# Side-chain swaps at the interface of a nanobody and a four-helix bundle

The target was a four-helix bundle protein, possibly one domain of a longer chain: MRNFRDLDIWKDARILVKEIYILTESLPENEKFGLISQINRCAISIPSNIAEGCAKSSNKDFCRFLEISLGSCYELETQLILCSDLEFISLEIAETKIIFIKNLERKIGSFINFLKKNNP

The starting binder was a nanobody (VHH) of 117 residues: QLQLVESGGGLVQAGGSMRLSCAASGFKAILFMGWHRQAPGKQRELVAKIANRNAKYDDSVKGRFTISRDNTKNTVYLQMNSLKVEDTAVYYCAARESLPYSYIRYWGQGTQVTVSS

Here is the predicted structure of the unmutated complex.
């Protein structure tokens, strides 16, 4: 229960980080310190905040960190849409990764609701 | 049913040119296509890859090799100019799909390129 390595959301977030690092290899080299850097950092924050939340003594604090992770999912989704708008990736490619992100968002949201319901 | 089929390899004299082709079938959304090569006794190494409009090259082939992609046919090409004996290798087509996961890489069977002096 307190082991973050057992959480499906943490496992999914690890896969997402790998997927995003592969995706950002497709972006132009001149974005190295722009979108590439921002997107990779955003992706890393997702599993990082899930893990950090597990160390908190209260469900309230745990939920706060899960909400930070959820916020990073929204930020990442936005950044992929921007990559498509800028024609760095196709809309089709962006949508394939956004599907994965949205599934993770649902799982994080459900976990937050569970925690709030059982220990406000 | 996912398939990568290379063609165009063979024997060529140093200084010559050769064009490799790789046709992909059964893929839904390809993120990368590219070429790797493996010389005798060496590890397989990236030669070039292309995603959307971005091509990347190993330093050893920059200026001599050009990768291009025909998205309507899901085909990638490698134009190899100014060939050197050191370019002798088996050349493998590679692809990364976007679904379900991009960390899975698919390979063709390889085509031999031999550059004679």
């Amino acid at each position: 229960m307190r082991n973050f390595r057992d959480l499906d959301i943490w496992k999914d977030a690890r896969i997402l980080v790998k997927e995003i690092y592969i995706l950002t290899e497709s972006l132009p080299e001149n974005e190295k310190f722009g979108l590439i850097s921002q997107i990779n950092r955003c992706a890393i924050s997702i599993p990082s905040n899930i893990a950090e939340g597990c160390a908190k003594s209260s469900n309230k604090d745990f939920c706060r960190f899960l909400e930070i992770s959820l916020g990073s999912c929204y930020e990442l989704e936005t950044q992929l849409i921007l990559c498509s708008d800028l024609e760095f990736i196709s809309l089709e490619i962006a949508e394939t990764k956004i599907i994965f992100i949205k599934n993770l968002e649902r799982k994080i949201g459900s976990f937050i609701n569970f925690l709030k319901k059982n220990n406000p | 049913q996912l398939q990568l089929v290379e063609s165009g390899g063979g024997l060529v004299q140093a200084g010559g040119s050769m064009r490799l082709s790789c046709a992909a079938s059964g893929f839904k959304a390809i993120l990368f296509m590219g070429w790797h090569r493996q010389a005798p006794g060496k590890q397989r190494e990236l030669v070039a890859k292309i995603a959307n409009r971005n091509a990347k090259y190993d330093d050893s082939v920059k200026g001599r090799f050009t990768i291009s992609r025909d998205n309507t046919k899901n085909t990638v090409y490698l134009q190899m100019n100014s060939l050197k004996v050191e370019d002798t290798a088996v050349y493998y087509c590679a692809a990364r799909e976007s679904l379900p996961y991009s960390y899975i890489r698919y390979w063709g069977q390889g085509t031999q390129v031999t550059v004679s002096s």

The site comprised two helical stretches of the target, around E19 to S26 and E92 to N103, and the adjoining loops bearing P28, E87 and F88. Numbering is sequential along each chain and follows no antibody scheme. All structures and binding effects described here, however reasonable, were computed rather than measured. Each trial modified the best design so far and was compared with it.

## Contacts across the three binding loops

Trial 1 applied L31W/S98K to the starting design, in which L31 of CDR1 rested against target I22 and L23, while S98 of CDR3 touched target T96 and made a backbone hydrogen bond to K97. Computed binding fell sharply. The variant could not be placed reliably, so contacts offered no explanation, although either larger side chain may have crowded the interface.

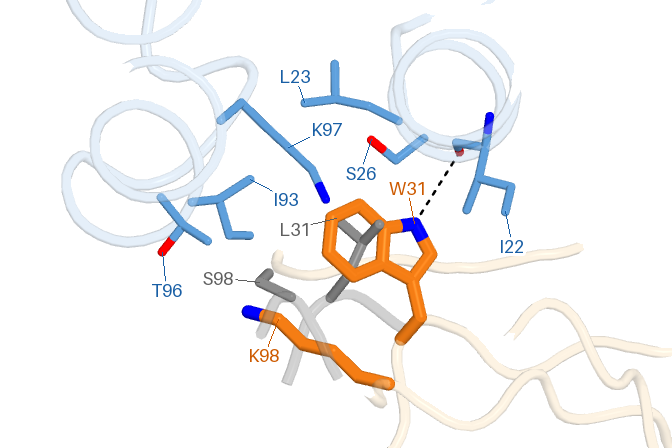
L31W/S98K near target I22, L23, S26, I93, T96 and K97, with old side chains in gray, new ones in orange and target residues in blue. Only one of the repeated predictions is pictured each time, with dashes for its possible hydrogen bonds; some don't hold up in repeat predictions, and the text doesn't count them.

In trial 2, R96W/Y103K replaced an arginine lying against target I22 and a tyrosine that touched K18 and formed a backbone hydrogen bond to E19. The pair was predicted to weaken binding. The resulting binding geometry was again uncertain, and neither swap could be singled out.

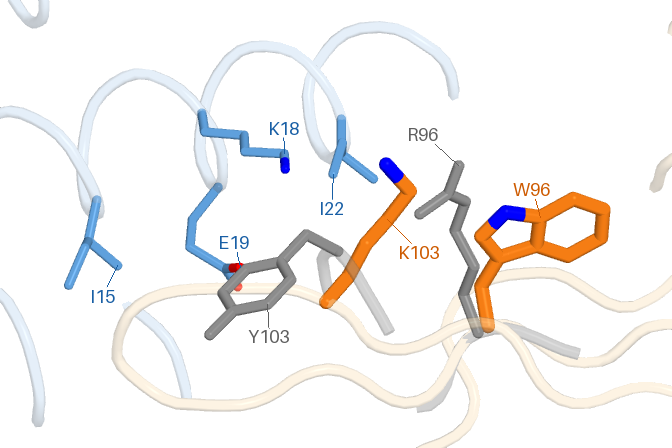
R96W/Y103K overlaid on the earlier design's pose, beside target I15, K18, E19 and I22.

Trial 3 tested R53V in CDR2, where the arginine formed a salt bridge with target E87. Computed binding was essentially unchanged, and the starting design was retained. The valine found no lasting partner, binder N52 lost its hydrogen bond to the target F88 backbone, and binder R96 left I22. The salt bridge thus appeared dispensable, perhaps because water competes well for surface charges.

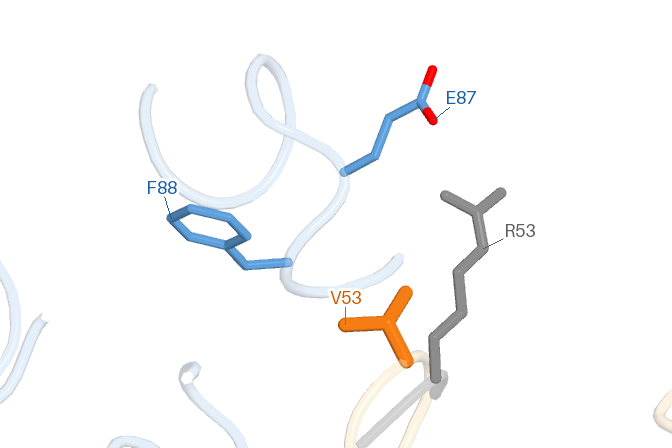
R53V beside target E87 and F88.

Trial 4, Y101F, removed the hydroxyl from a CDR3 ring that lay against target I15, E19 and F100. This swap was predicted to strengthen binding greatly and was carried forward. The ring now met target F100 and N103. Elsewhere, binder A29 and L31 gained target I93, and L31 exchanged L23 for S26, while binder N52 lost its bond to F88 and S98 its packing against T96. Such scattered changes suggested that the gain came from a reseating of the nanobody.

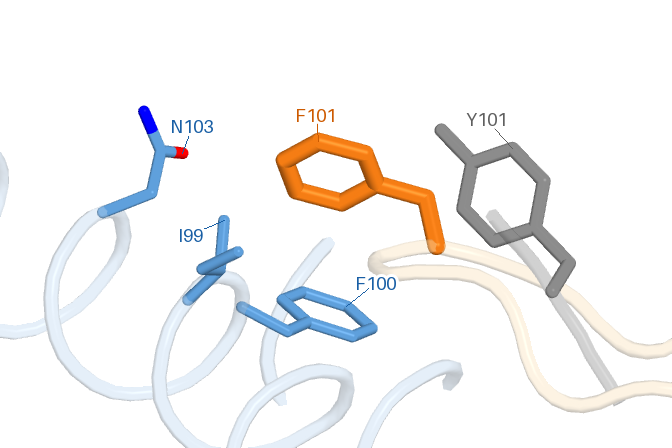
Y101F near target I99, F100 and N103, with the old binder overlaid on the new pose.

Trial 5 added R53V/R96L to the Y101F design, in which R53 was packed and salt-bridged against target E87 and R96 touched I22. Computed binding went up, making R53V/R96L/Y101F the best design so far. V53 settled against target P28 and F88, a nonpolar surface suited to valine, whereas L96 only grazed I22. Binder F101 gained target I99, and binder N54 lost P28. Because R53V had been tested alone only before Y101F, the credit could not be assigned to either swap.

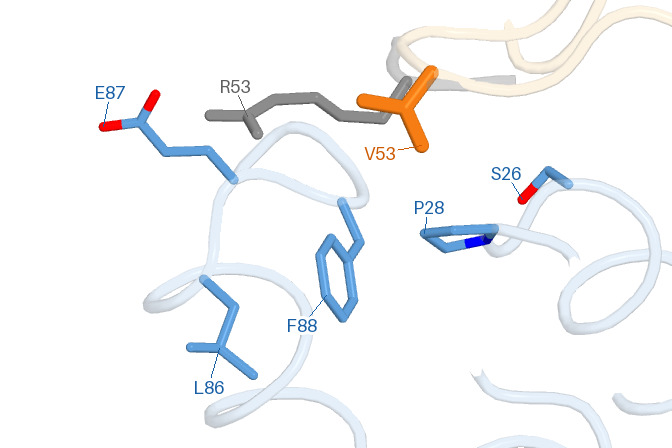
R53V among target S26, P28, L86, E87 and F88.

## The CDR3 tip and CDR1 along the helices

Trial 6 introduced L99F/S102F at two positions that bonded through the backbone, L99 to target K97 and S102 to both E19 and K97. Predicted binding stayed about level, and the swaps were not kept. Those hydrogen bonds survived, while binder P100 gained target T96 and F101 lost I99. Neither new ring found a surface to cover, suggesting that these positions worked mainly through their main chain.

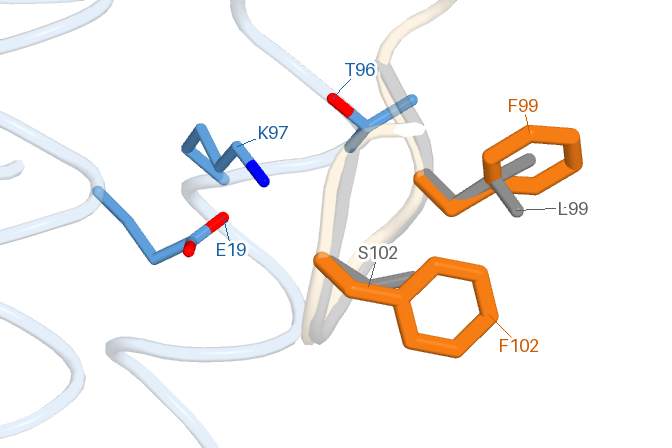
L99F/S102F with target E19, T96 and K97.

In trial 7, F32K/P100I altered a CDR1 ring covering target E25 and S26 and a CDR3 proline touching I99. The combination was predicted to weaken binding severely. K32 formed a salt bridge with E25, but binder K49 lost its own, and binder V53 and N54 lost their packing against F88 and L27, respectively. I100 touched target I99 and F100 and made a backbone hydrogen bond to K97. Competition between the lysines, loss of the ring or loss of proline's rigidity could each have outweighed the new contacts.

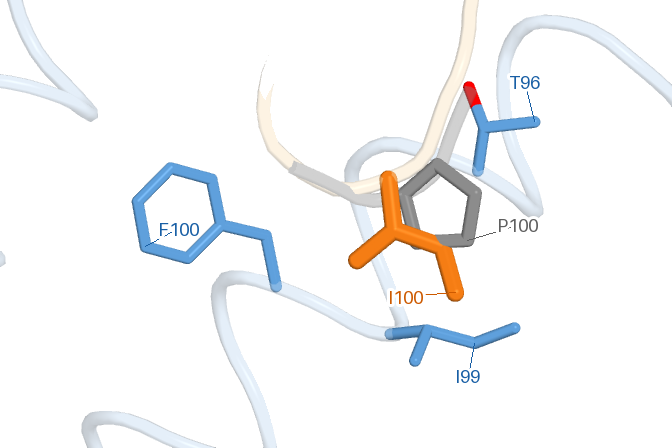
P100I beside target T96, I99 and F100.

The single swap of trial 8, S98A, affected a serine that hydrogen-bonded to target T96. Computed binding hardly moved, and serine was retained. The alanine merely brushed T96 and K97, while binder N54 gained P28, P100 gained T96 and F101 lost I99. The hydrogen bond was probably worth little, or was offset by the new packing.

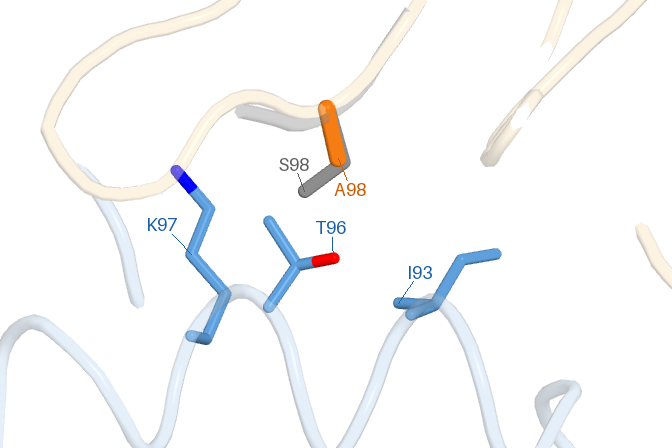
S98A near target I93, T96 and K97.

Trial 9, F101Y/S102G, changed the ring lying against target I99, F100 and N103, along with the serine bonded to E19 and K97. No appreciable change in binding was predicted, and neither swap was adopted. Y101 kept F100 and hydrogen-bonded to N103, and glycine preserved both backbone bonds. Tyrosine therefore seemed acceptable in this setting, despite the result of trial 4.

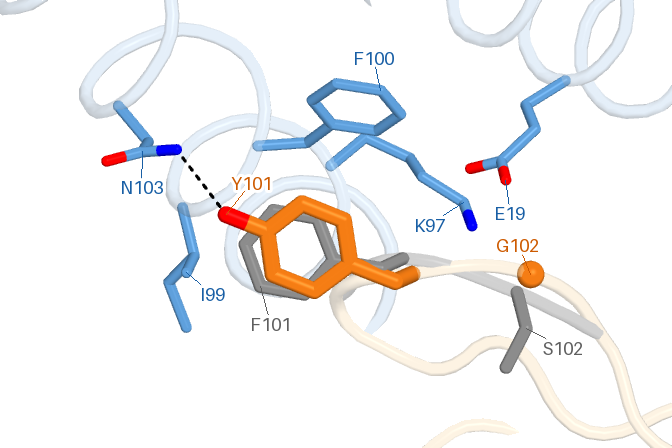
F101Y/S102G with target E19, K97, I99, F100 and N103.

In trial 10, K28T/S102G paired the same serine swap with replacement of a CDR1 lysine that only skimmed target E92. Computed binding held steady, leaving the best design so far in place. T28 was equally peripheral, and G102 maintained the backbone bonds. Binder F101 lost I99 and Y103 lost its bond to the target L23 backbone, so neither contact appeared essential.

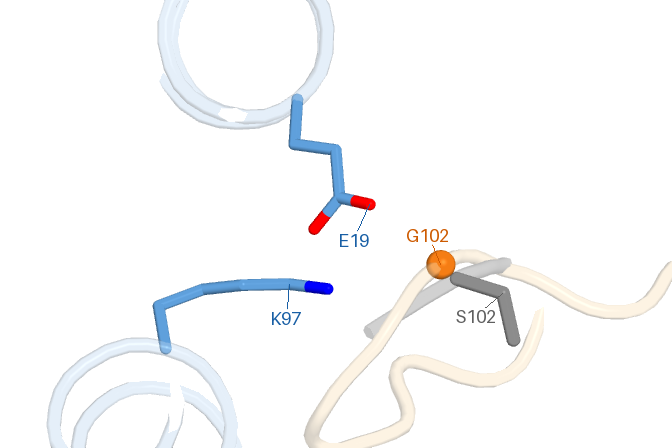
S102G beside target E19 and K97.

## The CDR3 aromatic residues and their neighbours

Trial 11 made the swaps S98M/F101T, replacing the serine bonded to target T96 and the ring that met I99, F100 and N103. Computed binding went down. M98 reached target I93 and K97, but T101 touched only F100, and binder S102 lost both backbone bonds while Y103 lost its bond to the E19 backbone. A ring at position 101 may have held the neighbouring residues in register, although the methionine could also have displaced the loop.

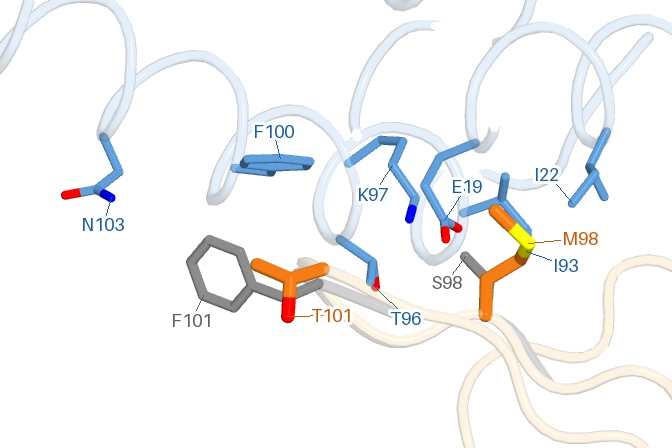
S98M/F101T among target E19, I22, I93, T96, K97, F100 and N103.

Trial 12 examined L96S/S102Y, where the leucine made marginal contact with target I22 and the serine bonded to E19 and K97. Weaker binding was predicted. S96 had no stable partner and Y102 kept the backbone bonds, but binder F101 lost I99 and N103, and Y103 its bond to L23. Since position 102 had accepted both phenylalanine and glycine, a role for L96 in supporting the loop was plausible, though not tested separately.

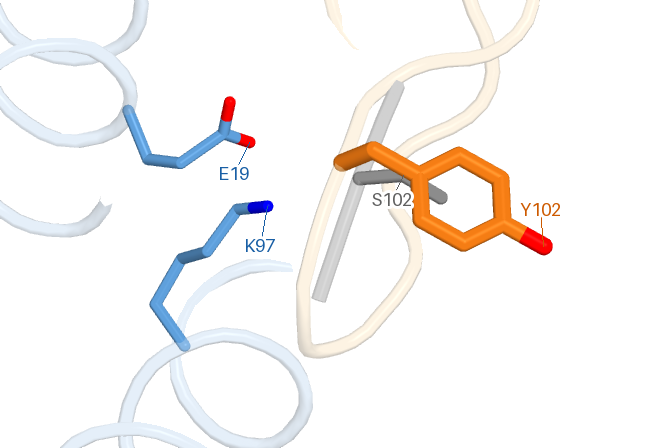
S102Y beside target E19 and K97.

In trial 13, A29V/Y103R changed an alanine touching target E92 and I93 and a tyrosine that lay against E19, I22 and K97 while hydrogen-bonding to the E19 and L23 backbones. The swaps were predicted to weaken binding. V29 kept the alanine's partners. R103 retained I22 and formed a salt bridge with E19, but sat near the positive target K18 and lacked the tyrosine's bonds to the backbone. Binder S102 also lost its bond to E19. Repulsion and lost hydrogen bonds were likely causes, without excluding an effect of the valine.

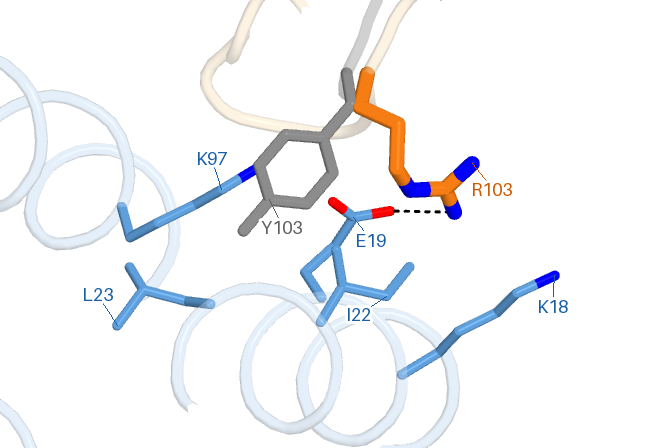
Y103R among target K18, E19, I22, L23 and K97.

Trial 14 tested F101Y alone, returning the hydroxyl to the ring beside target I99, F100 and N103. Computed binding remained much the same, and phenylalanine stayed. Y101 touched only F100 and did not regain its starting contacts with I15 and E19. The large predicted gain in trial 4 therefore probably depended on how that earlier design was seated, rather than on any general penalty for the hydroxyl.

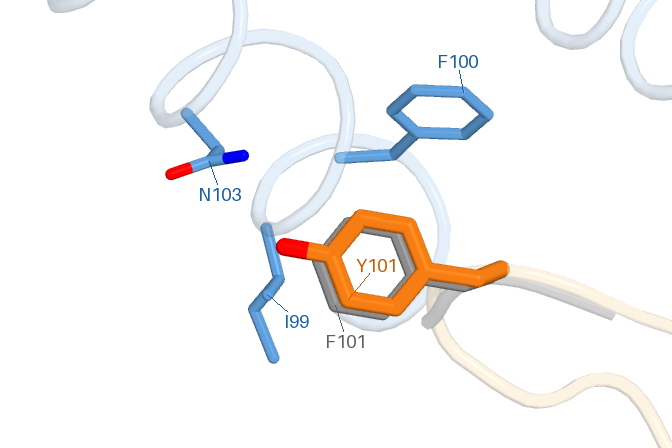
F101Y beside target I99, F100 and N103.

Trial 15 isolated S102G at the position bonded to target E19 and K97. Its predicted effect on binding was negligible, and it was not carried forward. Both bonds persisted and binder P100 gained T96, consistent with a position that needed no side chain.

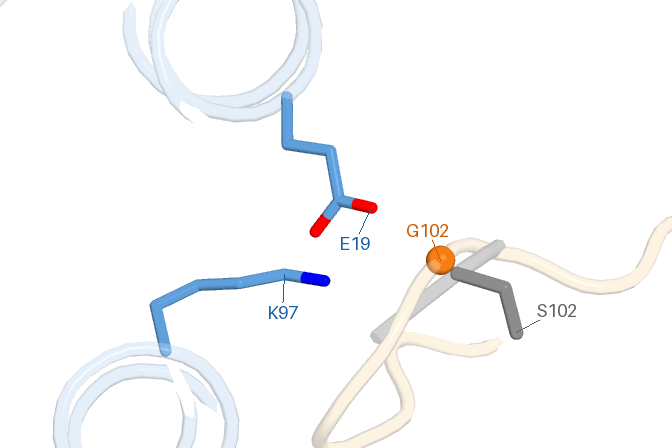
S102G with target E19 and K97.

Trial 16, P100L/Y103W, replaced the proline on target I99 and the tyrosine engaging E19, I22, L23 and K97. Computed binding declined. L100 still touched I99, and W103 contacted all four of the tyrosine's partners, hydrogen-bonding to E19 but no longer to L23. Binder S98 lost its bond to T96, and F101 left I99. These contacts did not clearly explain the decline, which may have reflected a looser loop or the bulk of the indole.

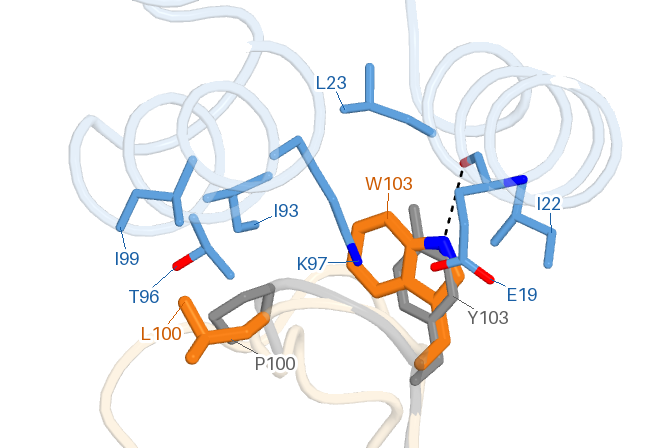
P100L/Y103W among target E19, I22, L23, I93, T96, K97 and I99.

## The interface as a whole

The best design overall carried R53V/R96L/Y101F and was predicted, with a confidently modelled interface, to bind far more strongly than the start: QLQLVESGGGLVQAGGSMRLSCAASGFKAILFMGWHRQAPGKQRELVAKIANVNAKYDDSVKGRFTISRDNTKNTVYLQMNSLKVEDTAVYYCAALESLPFSYIRYWGQGTQVTVSS

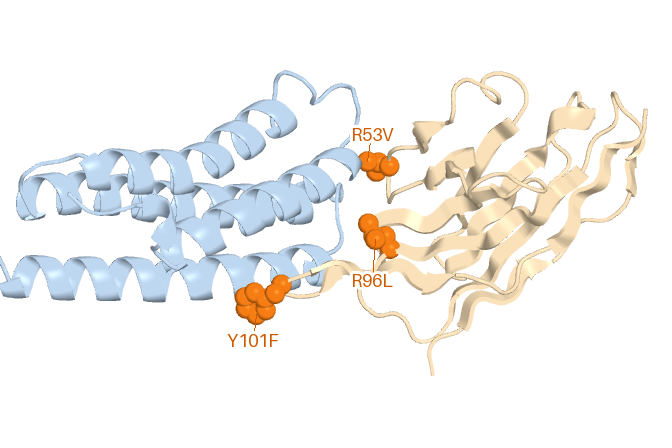
The whole final complex, with the target in pale blue, the binder in pale orange and the side chains of R53V/R96L/Y101F as orange spheres.

The predictions favored a CDR3 spanning both helical stretches, with phenylalanine or tyrosine at binder position 101 against target F100, tyrosine at 103 against E19, I22 and K97, and backbone hydrogen bonds from 99 and 102. They also favored the nonpolar pair of V53, on target P28 and F88, and L96. Binder A29, L31 and F32 supplied further nonpolar packing, and K49 paired with target E25. Positions 28, 99 and 102 tolerated other side chains, as 98 tolerated alanine, without predicted benefit.

The disfavored designs placed long side chains at 98, tryptophan at 31 or 96, lysine at 32 or small polar residues at 96 or 101, or else replaced P100 or Y103, notably with a positive charge at 103 near target K18. Each of these swaps was made alongside another, so the individual cautions remained tentative. Overall, the predictions favored preserving the shape and backbone bonding of CDR3 over adding bulk or new salt bridges.